# Designing a nanobody against RecX

The target is the regulatory protein RecX from Erysipelotrichaceae, or possibly one domain of it. The site is a mostly helical surface with an adjoining loop.

Target sequence: MDQRSRNRAACRKKLIVALVKRGFPAEFGQVIADQLGTEMTMKRMISYLHHDGVYSAEEIVDEMLAILAERDSWQRKHIAEYNNRKYNDLLNFGLGSEDEDEQ

Starting nanobody, 119 residues: QVKLQESGGGLVQPGESLTLSCAVSVRIDGIHLAGWYRQAPGKQREMVASIRDTGRTYYLDSVKGRFTVSRDNTKNTVKLQMNSLKPEDTAIYYCNALELRGFDLRDYWGQGTQVTVSS

Here is the predicted structure of the unmutated complex.
């Protein structure tokens, strides 16, 4: 068993545990992890699950699809969503180096 | 028992088009998602395109604008229109369906169809 396979298996276990902690059955987590399939995509889902909020089963499936759709584009989309939150925070702090007429 | 049967694969030249079709053997209540994955030799399987029961679609970035996924619930079929094909699209393409009922999530897979784009 090579190191990549051990890392993937550990990540799969972490993802299933994270979903169980949120109230999903282990079997649900198993399907999500197997659909994601790689350490990289499973780590992205784990990161998503660390955000505050209550997620429905449908939202988890939709995030899985977003992650799978764009290995790089998920990163851009999540960066954009995080940056949109940071952007909103920056607008609240009144950064003046851009189109700063907004709030 | 649910069976997924792919068809429409083949050998094409770069820039050509193919349409893949996936027939579902029985009507499936509660199917949330149907779509296509692909796997090239020595590479990890990747989602290519998926379509929700709501009509919302998801595409791999590298195929966006070239591939179109569609679903006909009355015929229980899922299609993938692949335009402007490139050698990088060479892979076995698998049909996949996800059924979600509450927290009960089940996946179904076809056996795959080969798509080869000559270099």
């Amino acid at each position: 068993m090579d190191q990549r396979s051990r890392n993937r298996a550990a990540c799969r276990k972490k993802l299933i545990v994270a979903l169980v902690k949120r109230g999903f059955p282990a079997e649900f987590g198993q399907v999500i992890a197997d659909q994601l399939g790689t350490e990289m995509t499973m780590k992205r889902m784990i990161s998503y699950l660390h955000h505050d909020g209550v997620y429905s089963a449908e939202e988890i499936v939709d995030e899985m699809l977003a992650i799978l759709a764009e290995r790089d584009s998920w990163q851009r989309k999540h960066i954009a969503e995080y940056n949109n939150r940071k952007y909103n925070d920056l607008l609240n702090f009144g950064l003046g180096s851009e189109d700063e007429d907004e709030q | 028992q649910v069976k997924l049967q792919e068809s429409g694969g083949g050998l094409v030249q770069p820039g050509e088009s193919l349409t893949l079709s996936c027939a579902v053997s029985v009507r499936i209540d509660g199917i949330h998602l149907a779509g296509w994955y692909r796997q090239a030799p020595g590479k990890q399987r990747e989602m290519v395109a998926s379509i929700r029961d709501t009509g919302r679609t998801y595409y791999l970035d590298s195929v966006k604008g070239r591939f179109t996924v569609s679903r006909d619930n009355t015929k229980n079929t899922v299609k993938l229109q692949m335009n402007s094909l490139k050698p990088e699209d060479t892979a076995i393409y698998y049909c996949n369906a996800l059924e979600l009922r509450g927290f009960d999530l089940r996946d179904y897979w076809g056996q795959g169809t080969q798509v080869t784009v000559s270099s």

All structures and outcomes here are computed, and none is measured. Numbering is sequential along each chain, without an antibody scheme. Substitutions are always in the binder. Each mutant is made from and compared with the best design so far, and its substitutions are kept only where stated.

## Mutant 1

Q: Is predicted binding worse or better with Y58→H?

A: Far worse. In CDR2, the binder's Y58 lies against target L65 and A66 and hydrogen-bonds to target D62. With histidine, no reliable binding arrangement emerges. The smaller, more polar ring may cover this nonpolar patch poorly.

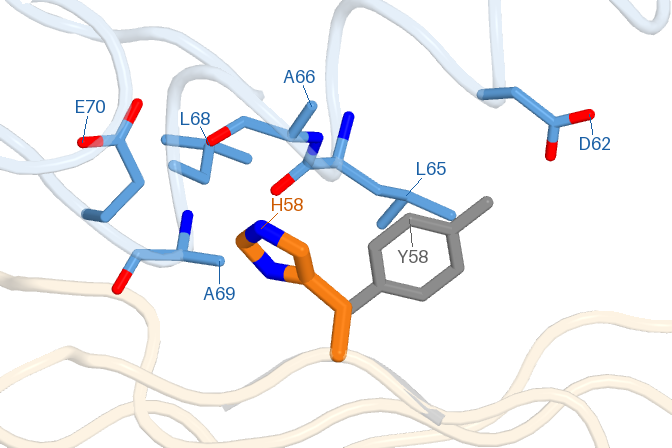
Y58→H overlaid on the earlier pose near target D62, L65 and A66, with the old side chain gray, the new one orange and target residues blue. These views use one predicted model apiece and draw its polar contacts as dashes; some don't hold up in repeat predictions, and the text doesn't count them.

## Mutant 2

Q: What does L100→M/D107→I do to predicted affinity?

A: Reduces it. In CDR3, L100 rests against target A57 and E58, while D107 touches target V31 and hydrogen-bonds to target Q35. The mutant's placement is uncertain. Isoleucine cannot make that side-chain bond and methionine is more flexible than leucine, so either could be responsible.

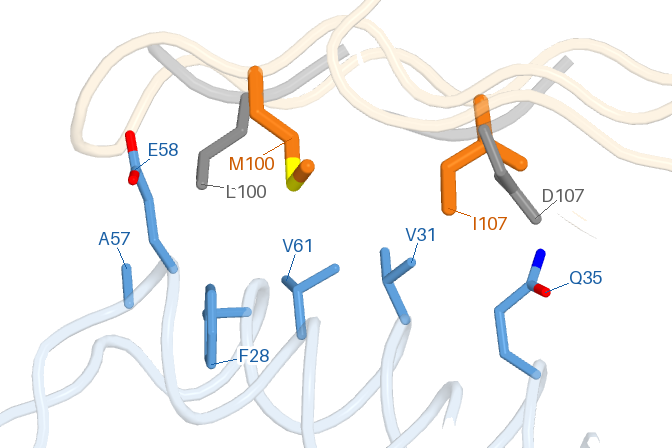
L100→M/D107→I overlaid on the earlier pose near target V31, Q35, A57 and E58.

## Mutant 3

Q: Is L33→R/L98→I predicted to be deleterious to binding?

A: Yes, severely. L33 in CDR1 meets target L65, and L98 in CDR3 leans on target Q35. The mutant finds no convincing fit. A charge beside nonpolar L65 is a plausible cause, although isoleucine's different branching may also matter.

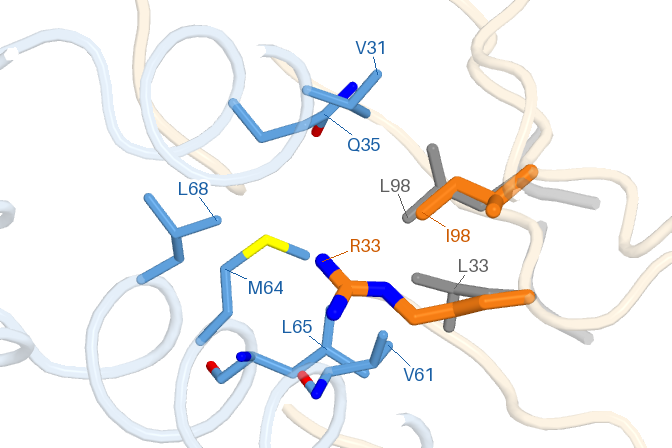
L33→R/L98→I overlaid on the earlier pose near target Q35 and L65.

## Mutant 4

Q: Does modelled binding fall or rise with R56→V/L98→K/L105→R?

A: It falls sharply, and no dependable complex forms. Valine removes a CDR2 positive charge close to target K77, which could be useful. However, lysine replaces the leucine against target Q35, and arginine replaces CDR3's L105, which nestles among target F28, V31, I32 and V61. Burying charge in that hydrophobic cluster is probably costly, though the effects are not separated.

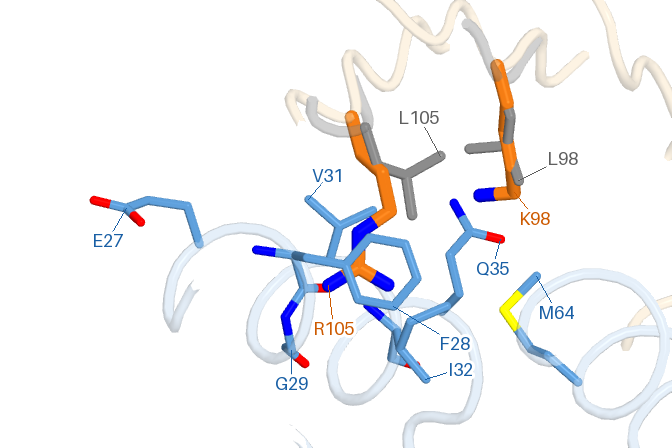
L98→K and L105→R overlaid on the earlier pose near target F28, V31, I32 and Q35.

## Mutant 5

Q: What does L100→G do to expected affinity?

A: Reduces it greatly. Glycine leaves no side chain to meet target A57 and E58, and the binder's position becomes uncertain. Lost packing and a looser CDR3 are likely reasons.

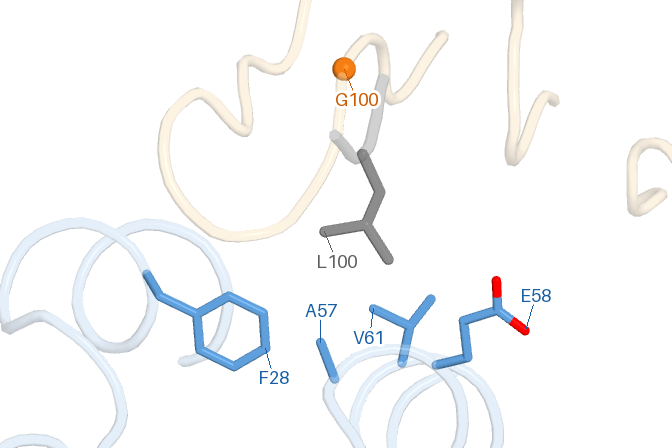
L100→G overlaid on the earlier pose near target A57, E58 and V61.

## Mutant 6

Q: Is Y58→I deleterious to modelled binding?

A: Yes. Isoleucine touches target A69 instead of D62, L65 and A66. The binder's framework residue D61 also loses its backbone hydrogen bond with target A69 and its packing against target S73. Being hydrophobic seems insufficient to replace the tyrosine ring.

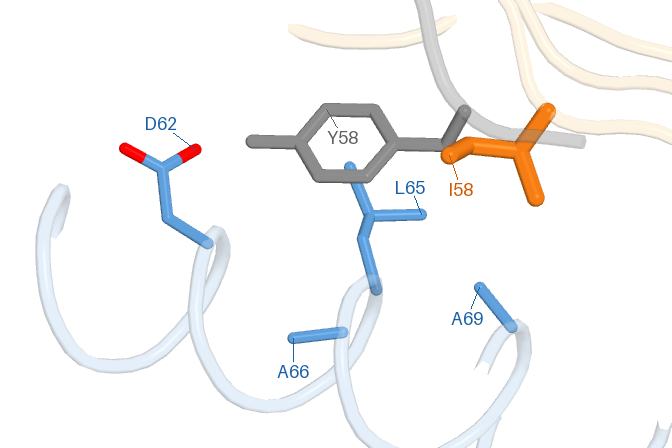
Y58→I with target D62, L65, A66 and A69.

## Mutant 7

Q: Is predicted binding worse or better with H32→Y/R52→Y?

A: Far worse. H32 in CDR1 touches target E58, and R52 in CDR2 forms salt bridges with target E58 and D62. With both tyrosines, the binder cannot be placed reliably. Losing the positive charge opposite this acidic patch is a likely cause, but added bulk at 32 could contribute.

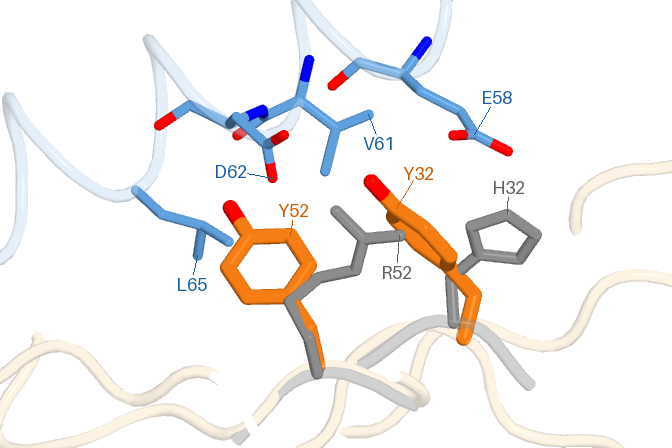
H32→Y/R52→Y overlaid on the earlier pose near target E58, V61, D62 and L65.

## Mutant 8

Q: What does Y58→R do to computed affinity?

A: Reduces it greatly, leaving no credible binding geometry. Although target D62 is nearby, a flexible, charged chain is probably a poor substitute for the ring lying on target L65 and A66.

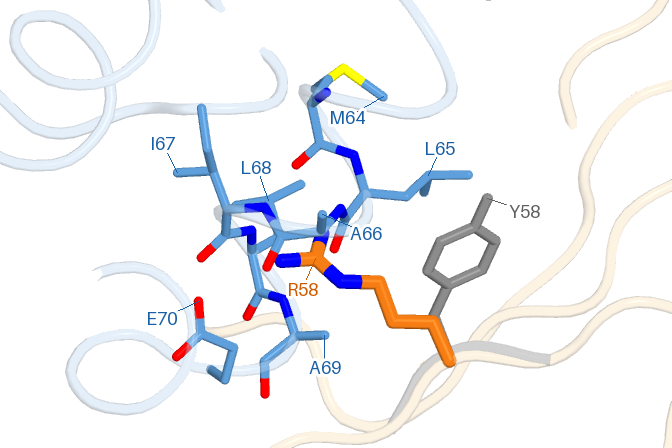
Y58→R overlaid on the earlier pose near target L65, A66, A69 and E70.

## Mutant 9

Q: Is Y59→W/F103→Y predicted to be deleterious?

A: No, it is advantageous, and both substitutions are kept. Position 59 in CDR2 only grazes target A69, before and after. In CDR3, Y103 retains phenylalanine's contacts with target F24, P25 and A57. The binder's R52 now also lies against target L65, while its Y58 loses the hydrogen bond to target D62 and its D61 loses the backbone bond to target A69. These changes do not clearly explain the gain, and neither substitution can be credited alone.

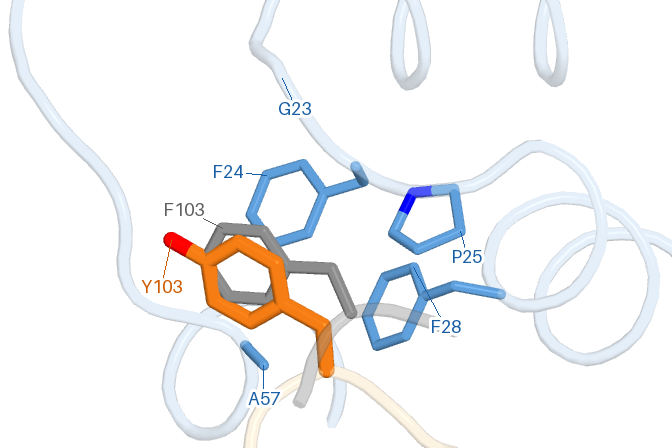
F103→Y with target F24, P25, F28 and A57.

## Mutant 10

Q: Is modelled binding worse or better with Y58→E?

A: Worse. Glutamate gives up the ring's contacts with target L65 and A66 and merely brushes target A69. The binder shifts, and its H32 gains a hydrogen bond to target D62. In the framework, Y37 loses its hydrogen bond to target Q35, and M47 leaves target L68 and A69. The new charge appears to find no partner to offset these losses.

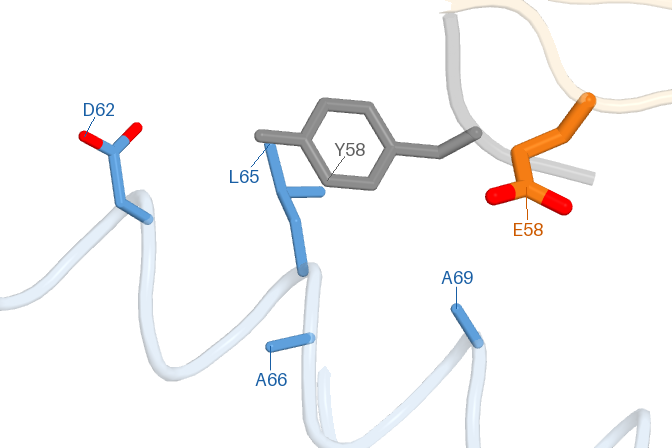
Y58→E with target D62, L65, A66 and A69.

## Mutant 11

Q: What does Y58→L/L98→F/L100→M do to predicted affinity?

A: Reduces it greatly, and the complex is poorly defined. The side chains facing target L65 and A66, target Q35, and target A57 and E58 all change shape together. All the replacements are hydrophobic, which suggests that shape matters, without showing where.

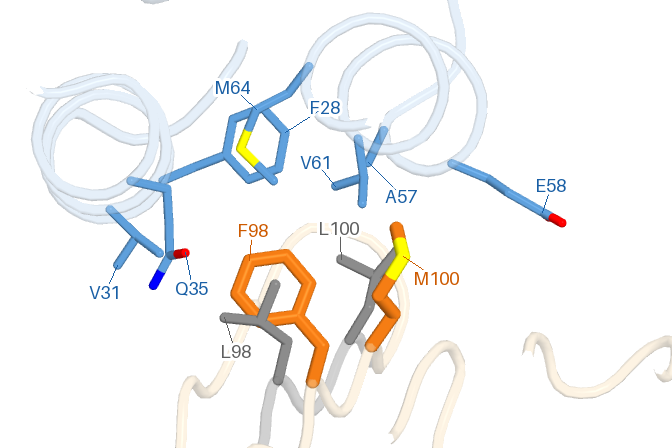
L98→F and L100→M with target Q35, A57, E58 and V61.

## Mutant 12

Q: Is N96→Y deleterious to expected binding?

A: Yes. At the base of CDR3, asparagine skims target Q35, whereas tyrosine skims target L65. The binder's Y58 regains its hydrogen bond to target D62, but R52 loses contact with target L65 and L98 with target Q35. The larger ring may disturb its neighbours while adding little itself.

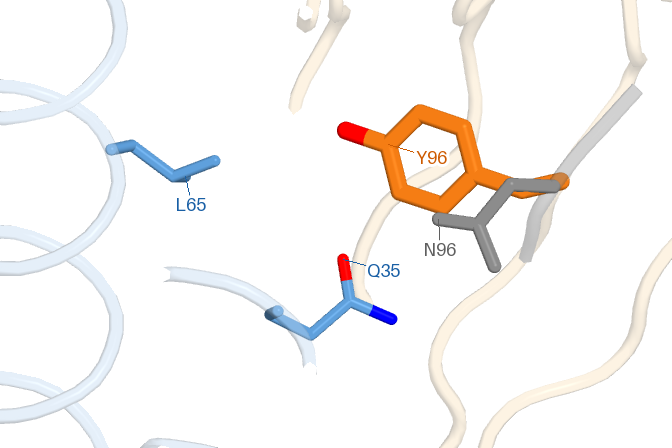
N96→Y with target Q35 and L65.

## Mutant 13

Q: Is predicted binding worse or better with H32→R/T54→N/Y58→E?

A: Better, and all three are kept. Where histidine touched target E58, R32 lies against target V61 and forms a salt bridge with target D62. Position 54 in CDR2 makes no lasting contact either way. The binder shifts, and its new E58 trades the ring's contacts with target L65 and A66 for a salt bridge with target R76, despite the like charge of target D72 nearby. L100 also reaches target V61, and D107 again hydrogen-bonds to target Q35. The framework contacts lost in mutant 10 are lost here too.

Since Y58→E alone lowers predicted binding, the accompanying substitutions make the difference. R32 is the likelier contributor, perhaps holding the binder where the glutamate can find a partner, but it is not tested alone.

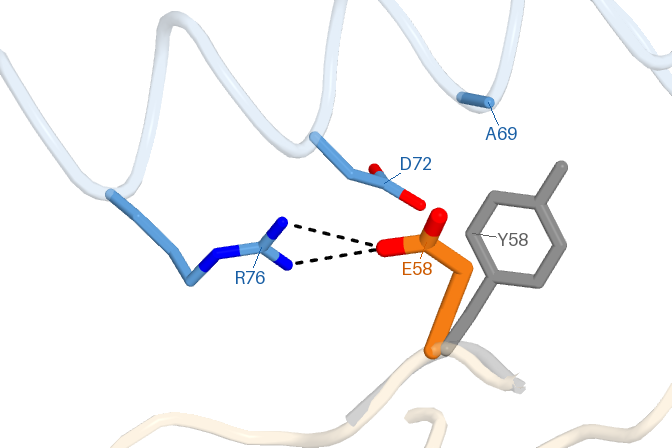
Y58→E with target A69, D72 and R76, the old binder overlaid on the new pose.

## Mutant 14

Q: What does R32→L/E58→M do to modelled affinity?

A: Reduces it greatly. L32 still touches target V61, and M58 settles against target A69, but the salt bridges to target D62 and R76 are gone. Nonpolar contact apparently cannot replace this charge pairing, though each bridge's share is unknown.

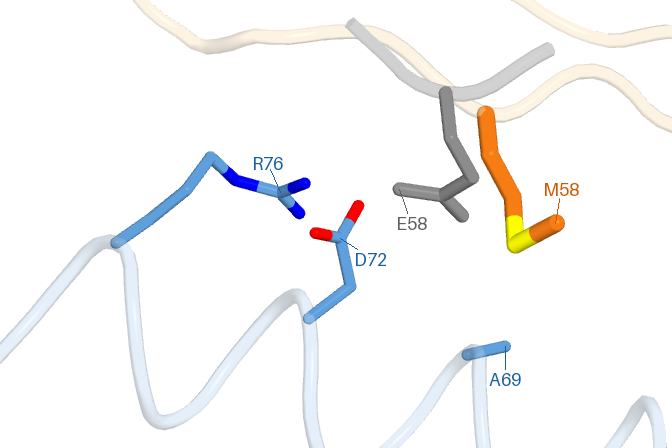
E58→M with target A69, D72 and R76.

## Mutant 15

Q: Is L100→W deleterious to predicted binding?

A: Yes, severely. Leucine fits against target A57, E58 and V61, while tryptophan yields no trustworthy arrangement. Together with the glycine result, this suggests a space suited to a medium-sized side chain.

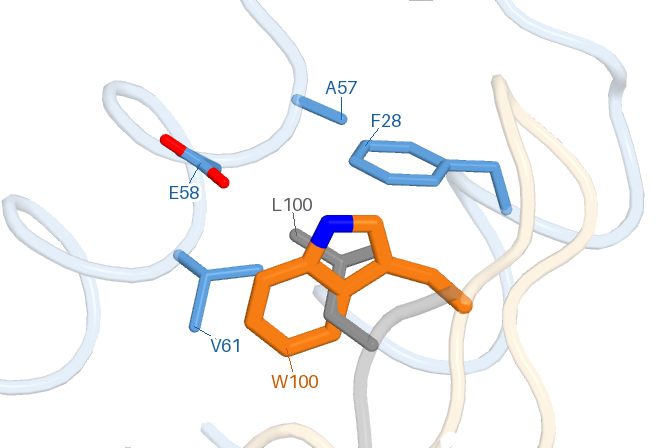
L100→W with target F28, A57, E58 and V61.

## Mutant 16

Q: Is computed binding worse or better with D107→E?

A: Better, and the substitution is kept. Both side chains hydrogen-bond to target Q35, so the contacts do not explain the gain. Glutamate's extra methylene may allow a more comfortable reach.

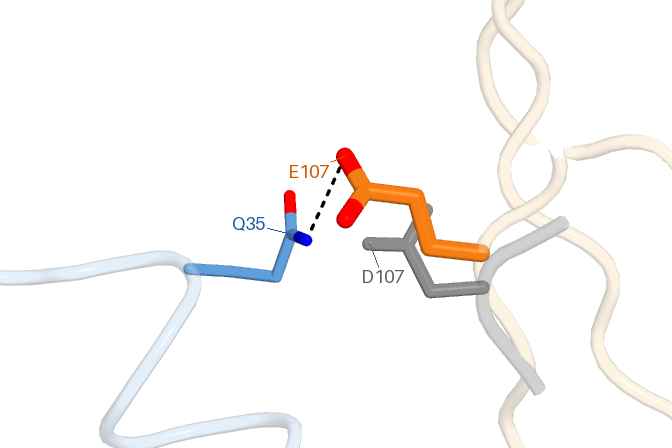
D107→E with target Q35.

## The best design overall

Mutant 16 carries H32→R/T54→N/Y58→E/Y59→W/F103→Y/D107→E. Its predicted binding is far better than that of the starting design, and its interface is modelled with confidence.

Final sequence: QVKLQESGGGLVQPGESLTLSCAVSVRIDGIRLAGWYRQAPGKQREMVASIRDNGRTEWLDSVKGRFTVSRDNTKNTVKLQMNSLKPEDTAIYYCNALELRGYDLREYWGQGTQVTVSS

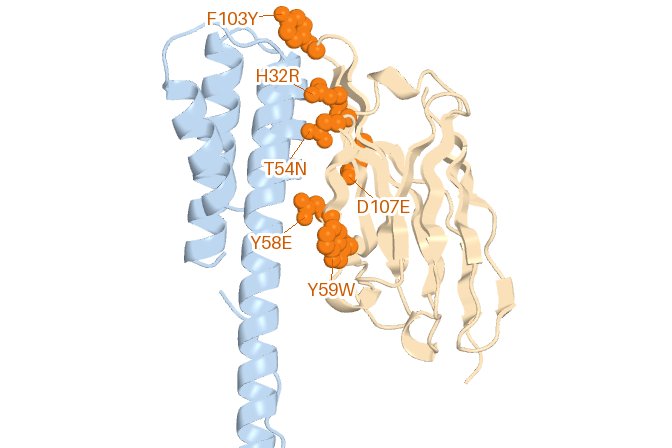
The whole final complex, with the target pale blue, the binder pale orange and side chains that differ from the start as orange spheres.

## What this target wants

The predictions favor well-fitted hydrophobic side chains in CDR3: L105 among target F28, V31, I32 and V61, L100 against target A57, E58 and V61, and an aromatic ring at 103 against target F24, P25 and A57. In CDR1, L33 covers target L65. Target Q35 is met by the binder's L98 and by a hydrogen bond from position 107, where glutamate is preferred to aspartate.

They also favor matched charges, with the binder's R32 and R52 facing target D62. The choice at binder position 58 depends on context. Tyrosine suits the original pose, while glutamate pays off only alongside H32→R/T54→N, when it reaches target R76.

The predictions argue against glycine or tryptophan at binder position 100, tyrosine at 96, and histidine, isoleucine or arginine in place of Y58. Less firmly, because these changes come only in combinations, they discourage putting charge at 33, 98 or 105 and replacing the salt-bridging residues with uncharged ones.